User: The target is a bacterial DUF2480 family protein: MKTIFLDDFLINGILKEKAFNEKVNKLNWDEFIDKRVLIKGCTNVPVPTWAYLIITARLSQKAKRIYFGEIKRPIEIYNREKSND

The starting antibody Fv is: VH: QVQLVESGGGVVHPGRSLRLSCAASGFTFSNAHMHWVRQAPGKGLEWVAVILAGDGDKYYGDSVKGRFTISRDNSKNTLYLQMHSLRAEDTAVYYCAKGGDYQPYVEDIDSYYRFDVWGQGTLVTVSS VL: QSVLTQPPSVSEAPRQRVTISCSGSSSDLMDDDLNWYQQLPGKAPKLLIYYNNKRASGVSDRFSGSKSGTSASLAISGLQSEDEADYYCAALDFKLGRLVFGTGTKVTVL

Here is the predicted structure of the unmutated complex.
């Protein structure tokens, strides 16, 4: 199971769209094939909706299940088997 | 080499408090996810708590939630377990355990909970 | 409640093979990789197997792990007296944010 830390994408406490997309494009997306993936938000700042949408769109092509939140009480937002129903 | 040494165990009465320490050496302490695991006499292993490197998130076992606090001081390479409202069932050997190192952006969650280094343990006895 | 169930004890003659099962109370618990720990009498636990079947550094190839959908197992071949210990499987209960240790298995060499 993999965790993506959105806190690590902050630049001076802000998620900057251009820099975020550049870092996202450099990730090894094949690591997520058939994995459960947690998208962990930022601790001290709200995560913009577009950041979650970009990550989720990329993950849905690879991941088996996608969650957001924290390890404890994660929210399932995508399940490949259910999306085929 | 990589070493963990627990201290602060002892005999205490129910309802009292105790603070355990774990001195770490031989690795970059601030990068490691750190855990407490306990074992009651003649019983199996029970995971107690974790403090993550990076964001410092904390998670607890159900039996200790609300009574125990895990913390760390990276400047002293020391892990702590503050125990309040101690009960007889908290009697155990308490182990400090090193999890995996924090990896930025993407991390394998299994590495959080792979304990490749353990301390020798410190005994906590809660009795009247 | 997430539980990893192991037999309380197993025993076998020297140089034989013994297996220890580990089964989870839910399929979600068994979706993650399992670790195995050895605890010699009076000692701290030691990592034996991780990622279901990978041996930790310095662990003999007499130890092997496997996992199939609903259960996992640890095998000890060429059983020796120094293998007398307690053995624990472990897995993450991701939805509760807690590690689960198995109930433990005592291995006895006859």
């Amino acid at each position: 199971m993999k965790t993506i830390f959105l806190d690590d994408f902050l630049i001076n406490g802000i998620l900057k769209e251009k820099a975020f997309n550049e870092k996202v494009n450099k990730l090894n997306w094949d690591e997520f094939i058939d994995k459960r993936v947690l998208i962990k938000g930022c601790t001290n700042v709200p995560v913009p909706t577009w950041a979650y949408l970009i990550i989720t769109a990329r993950l849905s092509q690879k991941a088996k299940r996608i969650y957001f939140g924290e390890i404890k009480r994660p929210i399932e937002i995508y399940n490949r088997e259910k999306s085929n129903d | 080499q990589v070493q963990l040494v627990e201290s602060g165990g002892g005999v205490v009465h129910p309802g009292r408090s105790l603070r355990l320490s774990c001195a770490a050496s031989g690795f970059t302490f601030s990068n490691a996810h750190m855990h407490w695991v306990r074992q009651a006499p003649g019983k199996g292993l029970e995971w107690v708590a974790v403090i993550l490197a990076g964001d410092g998130d904390k998670y607890y076992g159900d039996s200790v939630k609300g009574r125990f606090t895990i913390s760390r001081d990276n400047s002293k390479n020391t892990l702590y377990l503050q125990m309040h409202s101690l009960r007889a069932e908290d009697t155990a050997v308490y182990y400090c355990a090193k999890g995996g190192d924090y990896q930025p952006y993407v991390e394998d969650i299994d590495s959080y909970y792979r304990f490749d280094v353990w301390g020798q343990g410190t005994l906590v006895t809660v009795s009247s | 409640q997430s539980v990893l169930t192991q037999p309380p004890s197993v025993s076998e003659a020297p140089r034989q093979r013994v297996t220890i099962s580990c089964s989870g109370s839910s399929s979600d618990l068994m979706d993650d990789d399992l670790n195995w720990y050895q605890q010699l009498p009076g000692k701290a636990p030691k990592l034996l197997i991780y990622y279901n079947n990978k041996r930790a550094s310095g662990v003999s190839d007499r130890f092997s792990g496997s996992k199939s959908g609903t259960s996992a197992s640890l095998a000890i071949s060429g059983l020796q007296s120094e293998d007398e210990a307690d053995y624990y499987c472990a897995a993450l209960d991701f939805k509760l944010g807690r590690l689960v240790f198995g109930t433990g298995t005592k291995v006895t060499v006859l």

All structures and binding effects here are computed rather than measured.

The first round swaps L:F94H and L:G97D (H: and L: mark the sequentially numbered antibody chains; target residues are unprefixed). L:Phe94 rests against Met1, Leu38, Tyr67, Ile71 and Pro74, while L:Gly97 grazes Ile71 and Lys72. What happens to the interaction?

Advisor: It is predicted to loosen greatly. No reliable pose emerges, so contacts cannot explain why.

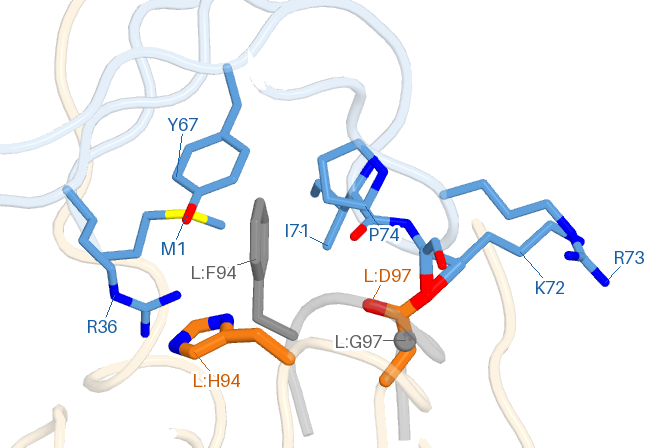
L:F94H and L:G97D near Met1, Tyr67 and Ile71, with old side chains gray, new ones orange and target residues blue. Only one of the repeated predictions is pictured each time, with dashes for its possible hydrogen bonds; only those that persist from model to model count as bonds in the text.

User: Does H:Y112R with L:R98M retain, exceed or fall short of the starting binding? H:Tyr112 contacts Ile71; L:Arg98 has no stable partner.

Advisor: It retains it in the model, so the start remains the current lead. H:Arg112 only brushes Thr3 and Phe5, and L:Met98 stays unengaged.

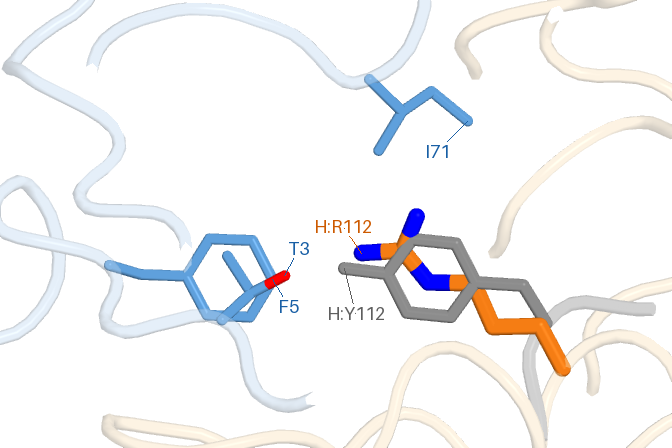
H:Y112R with Thr3, Phe5 and Ile71.

User: Should H:Y105W with H:Y112W bind worse? H:Tyr105 lies against Asp8, Phe9 and Lys23, hydrogen-bonding to Phe5, Asp8 and Lys23; H:Tyr112 meets Ile71.

Advisor: Yes, far worse, as predicted. Both tryptophans find packing, but the Lys23 contacts and L:Lys95's backbone bond to Arg73 vanish. The larger rings may fit poorly.

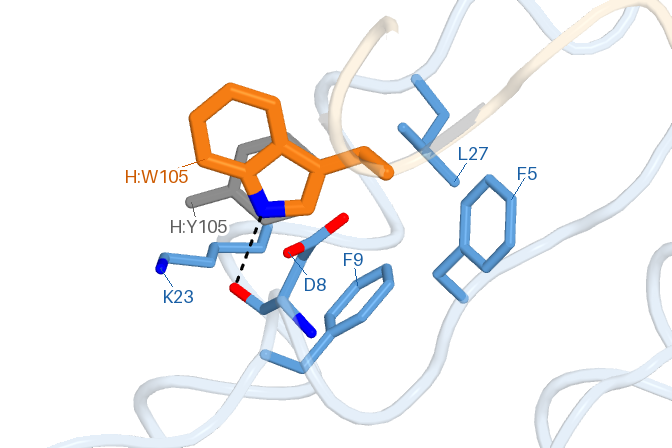
H:Y105W with Asp8, Phe9 and Lys23.

User: How do H:I109V and L:F94G alter the interaction? Both original residues touch Met1 and Ile71.

Advisor: The computed interaction is diminished. H:Val109 keeps Met1 but loses Ile71, and L:Gly94 merely skims Arg36. Reduced hydrophobic burial is the likely cost.

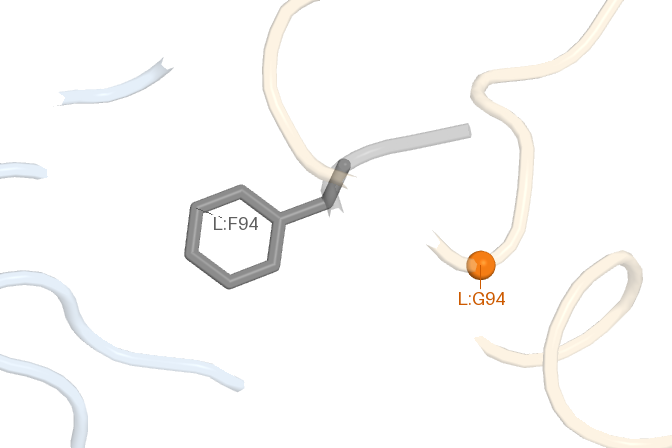
L:F94G, with the old binder overlaid on the new pose and no target residue close enough to draw.

User: Would H:D57W with H:E107W be a step backward? H:Asp57 salt-bridges Lys40; H:Glu107 touches Phe5 and pairs backbones with Thr3.

Advisor: Yes, predicted binding worsens sharply. Without a dependable pose, crowding or lost charge pairing is only a guess.

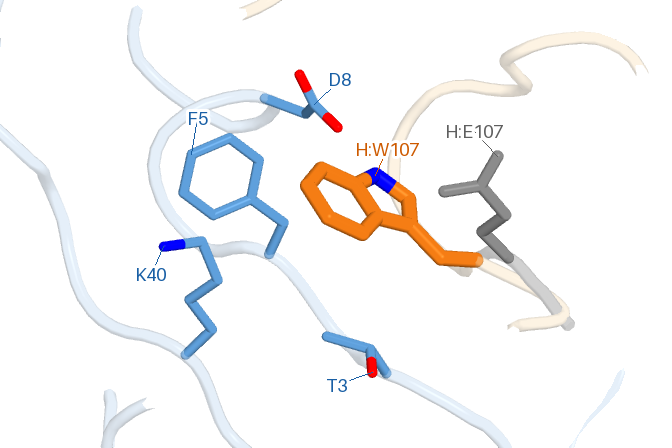
H:E107W with Thr3 and Phe5.

User: Suppose H:I109L and L:K95G were present. H:Ile109 contacts Met1 and Ile71; L:Lys95 touches Pro74 and bonds to Arg73's backbone. Is the binder poorer?

Advisor: No, it is predicted to be better and becomes the current lead. H:Leu109 keeps both partners, while L:Gly95 bonds to the backbones of Ile71 and Arg73. Glycine's flexibility may let the loop settle closer, though neither swap is isolated.

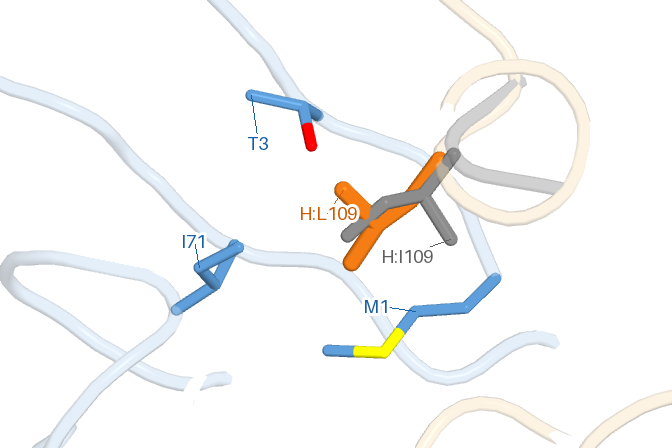
H:I109L with Met1 and Ile71.

User: What do H:E107D and L:D31Q do? H:Glu107 holds Thr3 and Phe5, and L:Asp31 salt-bridges Arg65.

Advisor: They tighten the modelled interaction, and both carry forward. H:Asp107 keeps the same contacts, while L:Gln31 lies against Arg36 and hydrogen-bonds to it. That pairing or the shorter acid could be responsible.

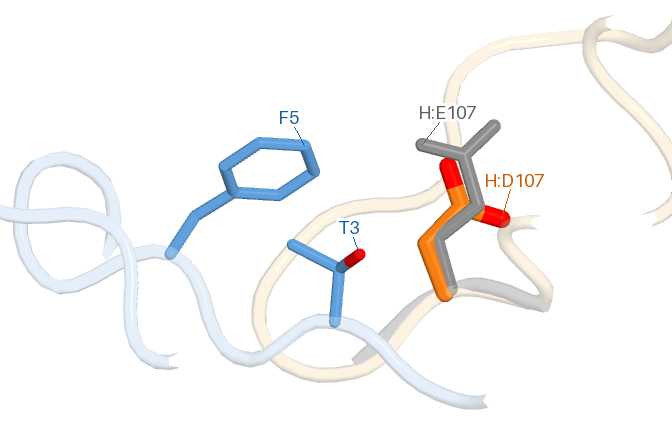
H:E107D with Thr3 and Phe5.

User: How does L:D32W with L:F94L compare with the current lead? L:Asp32 salt-bridges Arg36; L:Phe94 covers Met1, Tyr67, Ile71 and Pro74.

Advisor: Its predicted binding falls far short. L:Trp32 trades the salt bridge for Met1 packing, L:Leu94 misses Ile71, and L:Gly95 loses both backbone bonds. A new bond from L:Leu94 to Arg73 apparently cannot compensate.

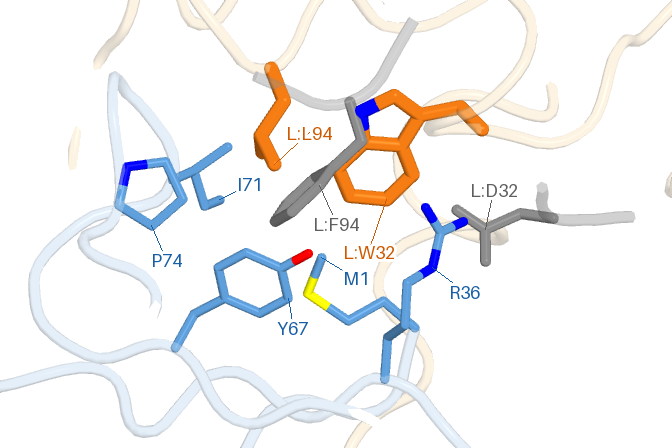
L:F94L and L:D32W with Met1, Arg36 and Ile71.

User: Should L:G95I with L:G97S bind worse? L:Gly95 bonds to Ile71 and Arg73; L:Gly97 grazes Ile71 and Lys72.

Advisor: Yes, much worse in the model. L:Ser97 bonds to Ile71's backbone, but L:Ile95 loses both bonds and only brushes Lys72. A branched side chain probably disfavors this loop shape.

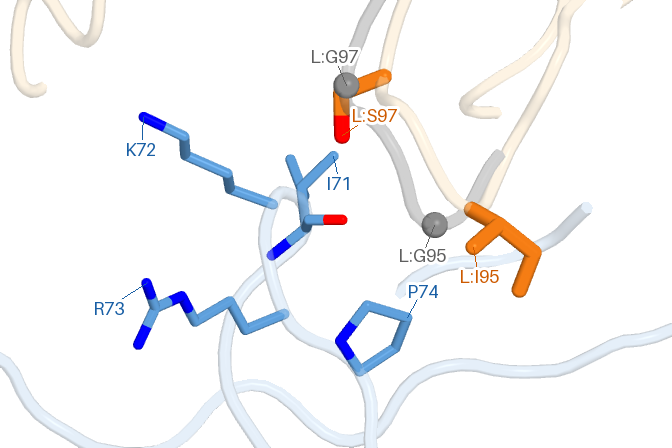
L:G95I and L:G97S with Ile71, Lys72 and Arg73.

User: How do H:D57E and H:V106N alter things? H:Asp57 pairs with Lys40, and H:Val106 nestles against Leu27 and Phe32.

Advisor: The predicted interaction is greatly diminished. H:Glu57 loses Lys40 and presses on like-charged Glu70. H:Asn106 leaves Leu27 and bonds to Glu31, while H:Tyr105 loses its Phe5 backbone bond. A polar amide probably suits this greasy helical patch poorly.

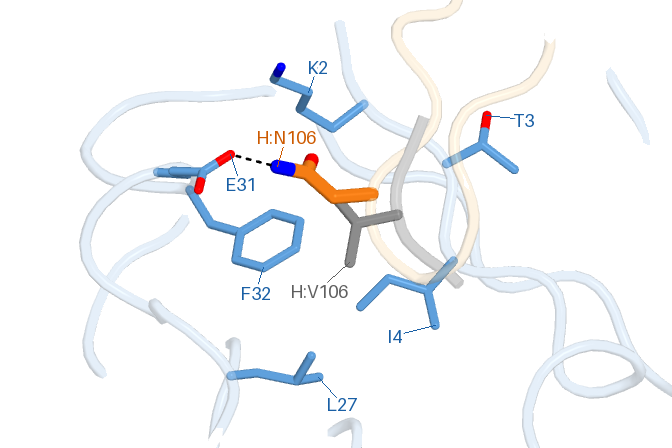
H:V106N with Leu27, Glu31 and Phe32.

User: Would H:Y113F with L:G97A be a step backward? Both original residues skim Ile71, and the glycine also Lys72.

Advisor: Yes, computed binding worsens. H:Phe113 has no lasting contact; L:Ala97 meets Ile71 and Lys72, but L:Gly95 loses its Ile71 bond. The added methyl may nudge the loop.

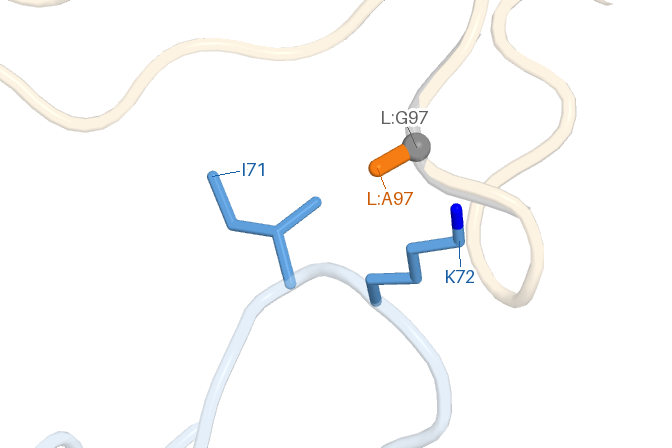
L:G97A with Ile71 and Lys72.

User: Suppose H:V106L and H:L109R were present, where valine meets Leu27 and Phe32, and leucine Met1 and Ile71. Is the binder poorer?

Advisor: Yes, far poorer by prediction, with no trustworthy pose to inspect. Placing a charge between hydrophobic residues is one possible cause.

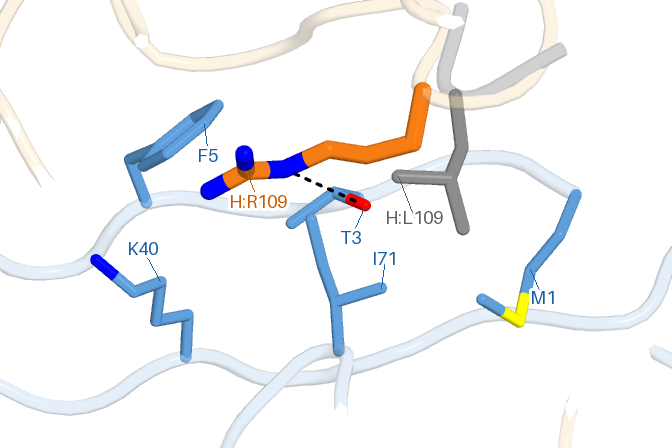
H:L109R with Met1 and Ile71.

User: What do H:D107N and L:G97A do? H:Asp107 holds Thr3 and Phe5; L:Gly97 lightly touches Ile71 and Lys72.

Advisor: They loosen the predicted interaction. H:Asn107 keeps its contacts and L:Ala97 packs closer, but H:Tyr112 loses Ile71 and H:Tyr105 loses one bond to Asp8. The cost may be indirect.

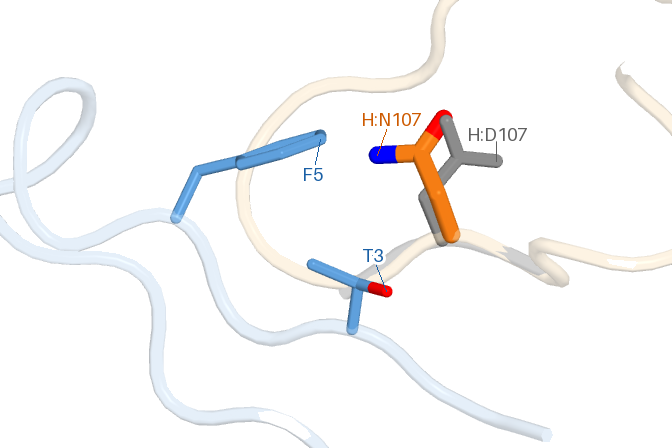
H:D107N with Thr3 and Phe5.

User: Does H:L52F with H:Y112R match, exceed or trail the current lead? H:Leu52 grazes Lys40 and Ile71; H:Tyr112 rests on Ile71.

Advisor: It exceeds it in predicted binding and becomes the current lead. H:Phe52 and H:Tyr113 now cover Ile71, while H:Arg112 bonds to Thr3 and lies against Phe5. The arginine comes with no gain in round two, so it may help only when other residues cover Ile71.

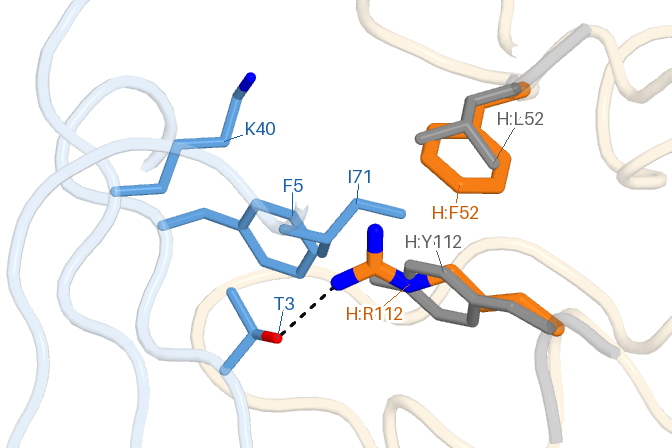
H:Y112R and H:L52F with Thr3, Phe5 and Ile71.

User: Should L:Q31D with L:G97A bind worse? L:Gln31 bonds to Arg36; L:Gly97 skims Ile71 and Lys72.

Advisor: Yes, weaker binding is expected. L:Asp31 salt-bridges Arg36 and Arg65, and L:Ala97 meets Lys72, but H:Asp55 loses Lys40 and H:Tyr102 loses Phe5. Those distant losses may outweigh the new bridges.

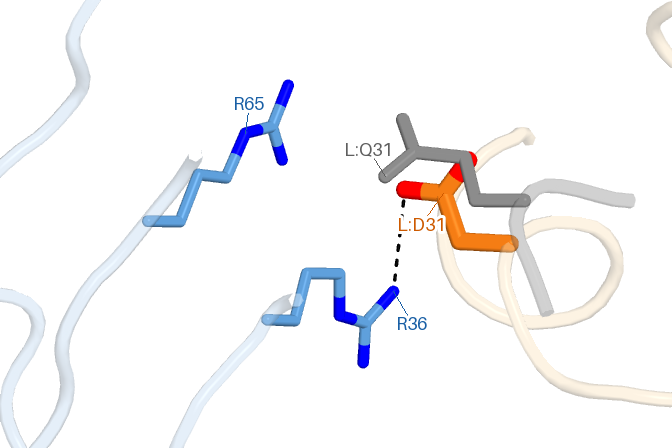
L:Q31D with Arg36 and Arg65.

User: How do H:D101P and L:R98M alter the interaction? Neither original residue consistently touches the target.

Advisor: They leave it essentially unaltered in the model and are not kept. Neither replacement engages the target, which probably explains the tolerance.

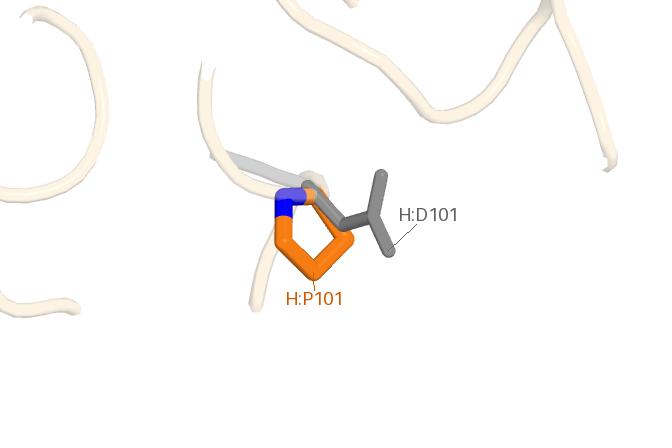
H:D101P, with no target residue close enough to draw.

User: Would H:Y105L with H:D110K be a step backward? H:Tyr105 sits against Asp8, Phe9 and Lys23; H:Asp110 bonds to Met1's backbone.

Advisor: Yes, a large one in predicted binding. H:Leu105 reaches Leu27 but gives up Lys23 and one Asp8 bond, and H:Lys110 disengages. Both losses plausibly contribute.

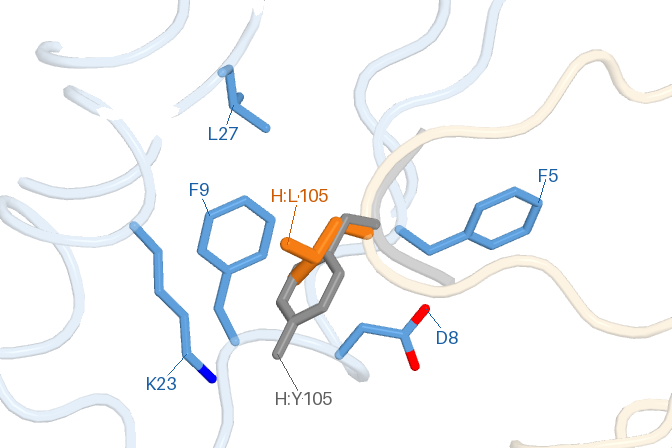
H:Y105L with Asp8, Phe9, Lys23 and Leu27.

User: Suppose H:D57E and L:G97A were present, where aspartate pairs with Lys40 and glycine brushes Ile71 and Lys72. Is the binder poorer?

Advisor: No, it is predicted to be about as good, and the current lead stays. H:Glu57 keeps Lys40 and adds Thr43, and L:Ala97 packs against Ile71 and Lys72, perhaps offsetting H:Asp55's lost salt bridge.

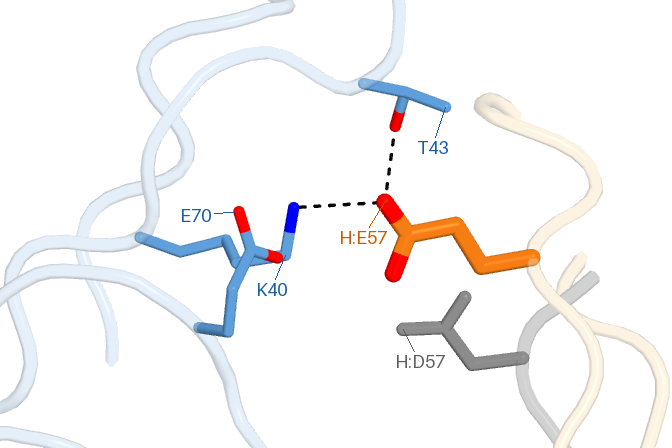
H:D57E with Lys40, Thr43 and Glu70.

User: Which design is best overall, and what does this target want?

Advisor: The design with H:L52F, H:E107D, H:I109L, H:Y112R, L:D31Q and L:K95G is predicted to bind far better than the start: VH: QVQLVESGGGVVHPGRSLRLSCAASGFTFSNAHMHWVRQAPGKGLEWVAVIFAGDGDKYYGDSVKGRFTISRDNSKNTLYLQMHSLRAEDTAVYYCAKGGDYQPYVDDLDSRYRFDVWGQGTLVTVSS VL: QSVLTQPPSVSEAPRQRVTISCSGSSSDLMQDDLNWYQQLPGKAPKLLIYYNNKRASGVSDRFSGSKSGTSASLAISGLQSEDEADYYCAALDFGLGRLVFGTGTKVTVL

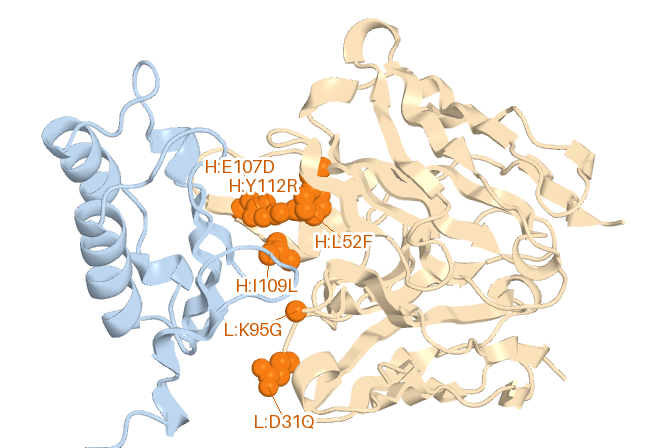
The whole complex, with the target pale blue, the binder pale orange and changed side chains as orange spheres.

The predictions favor a CDR-H3 that pairs backbones with Phe5, Thr3 and Met1 along the target's N-terminal stretch, through H:Tyr105, H:Asp107 and H:Leu109. The preferred side chains appear to be tyrosine at H:105, an acid at H:107 and aliphatic residues at H:106 and H:109.

They also favor aromatic rings around the target's Ile71 loop, from H:Phe52 and H:Tyr59 in CDR-H2, H:Tyr113, and L:Phe94 in CDR-L3, where L:Gly95 adds backbone bonds. Polar partners complete the interface: H:Asp55 and H:Asp57 for Lys40, H:Arg112 for Thr3, and CDR-L1's L:Gln31 and L:Asp32 for Arg36.

They disfavor replacing H:Tyr105 or L:Phe94, putting polar groups on hydrophobic patches, and exchanging interface acids for tryptophan. Enlarging L:Gly97 usually accompanies weaker predicted binding. Because the swaps come in pairs, each single-position preference remains an inference.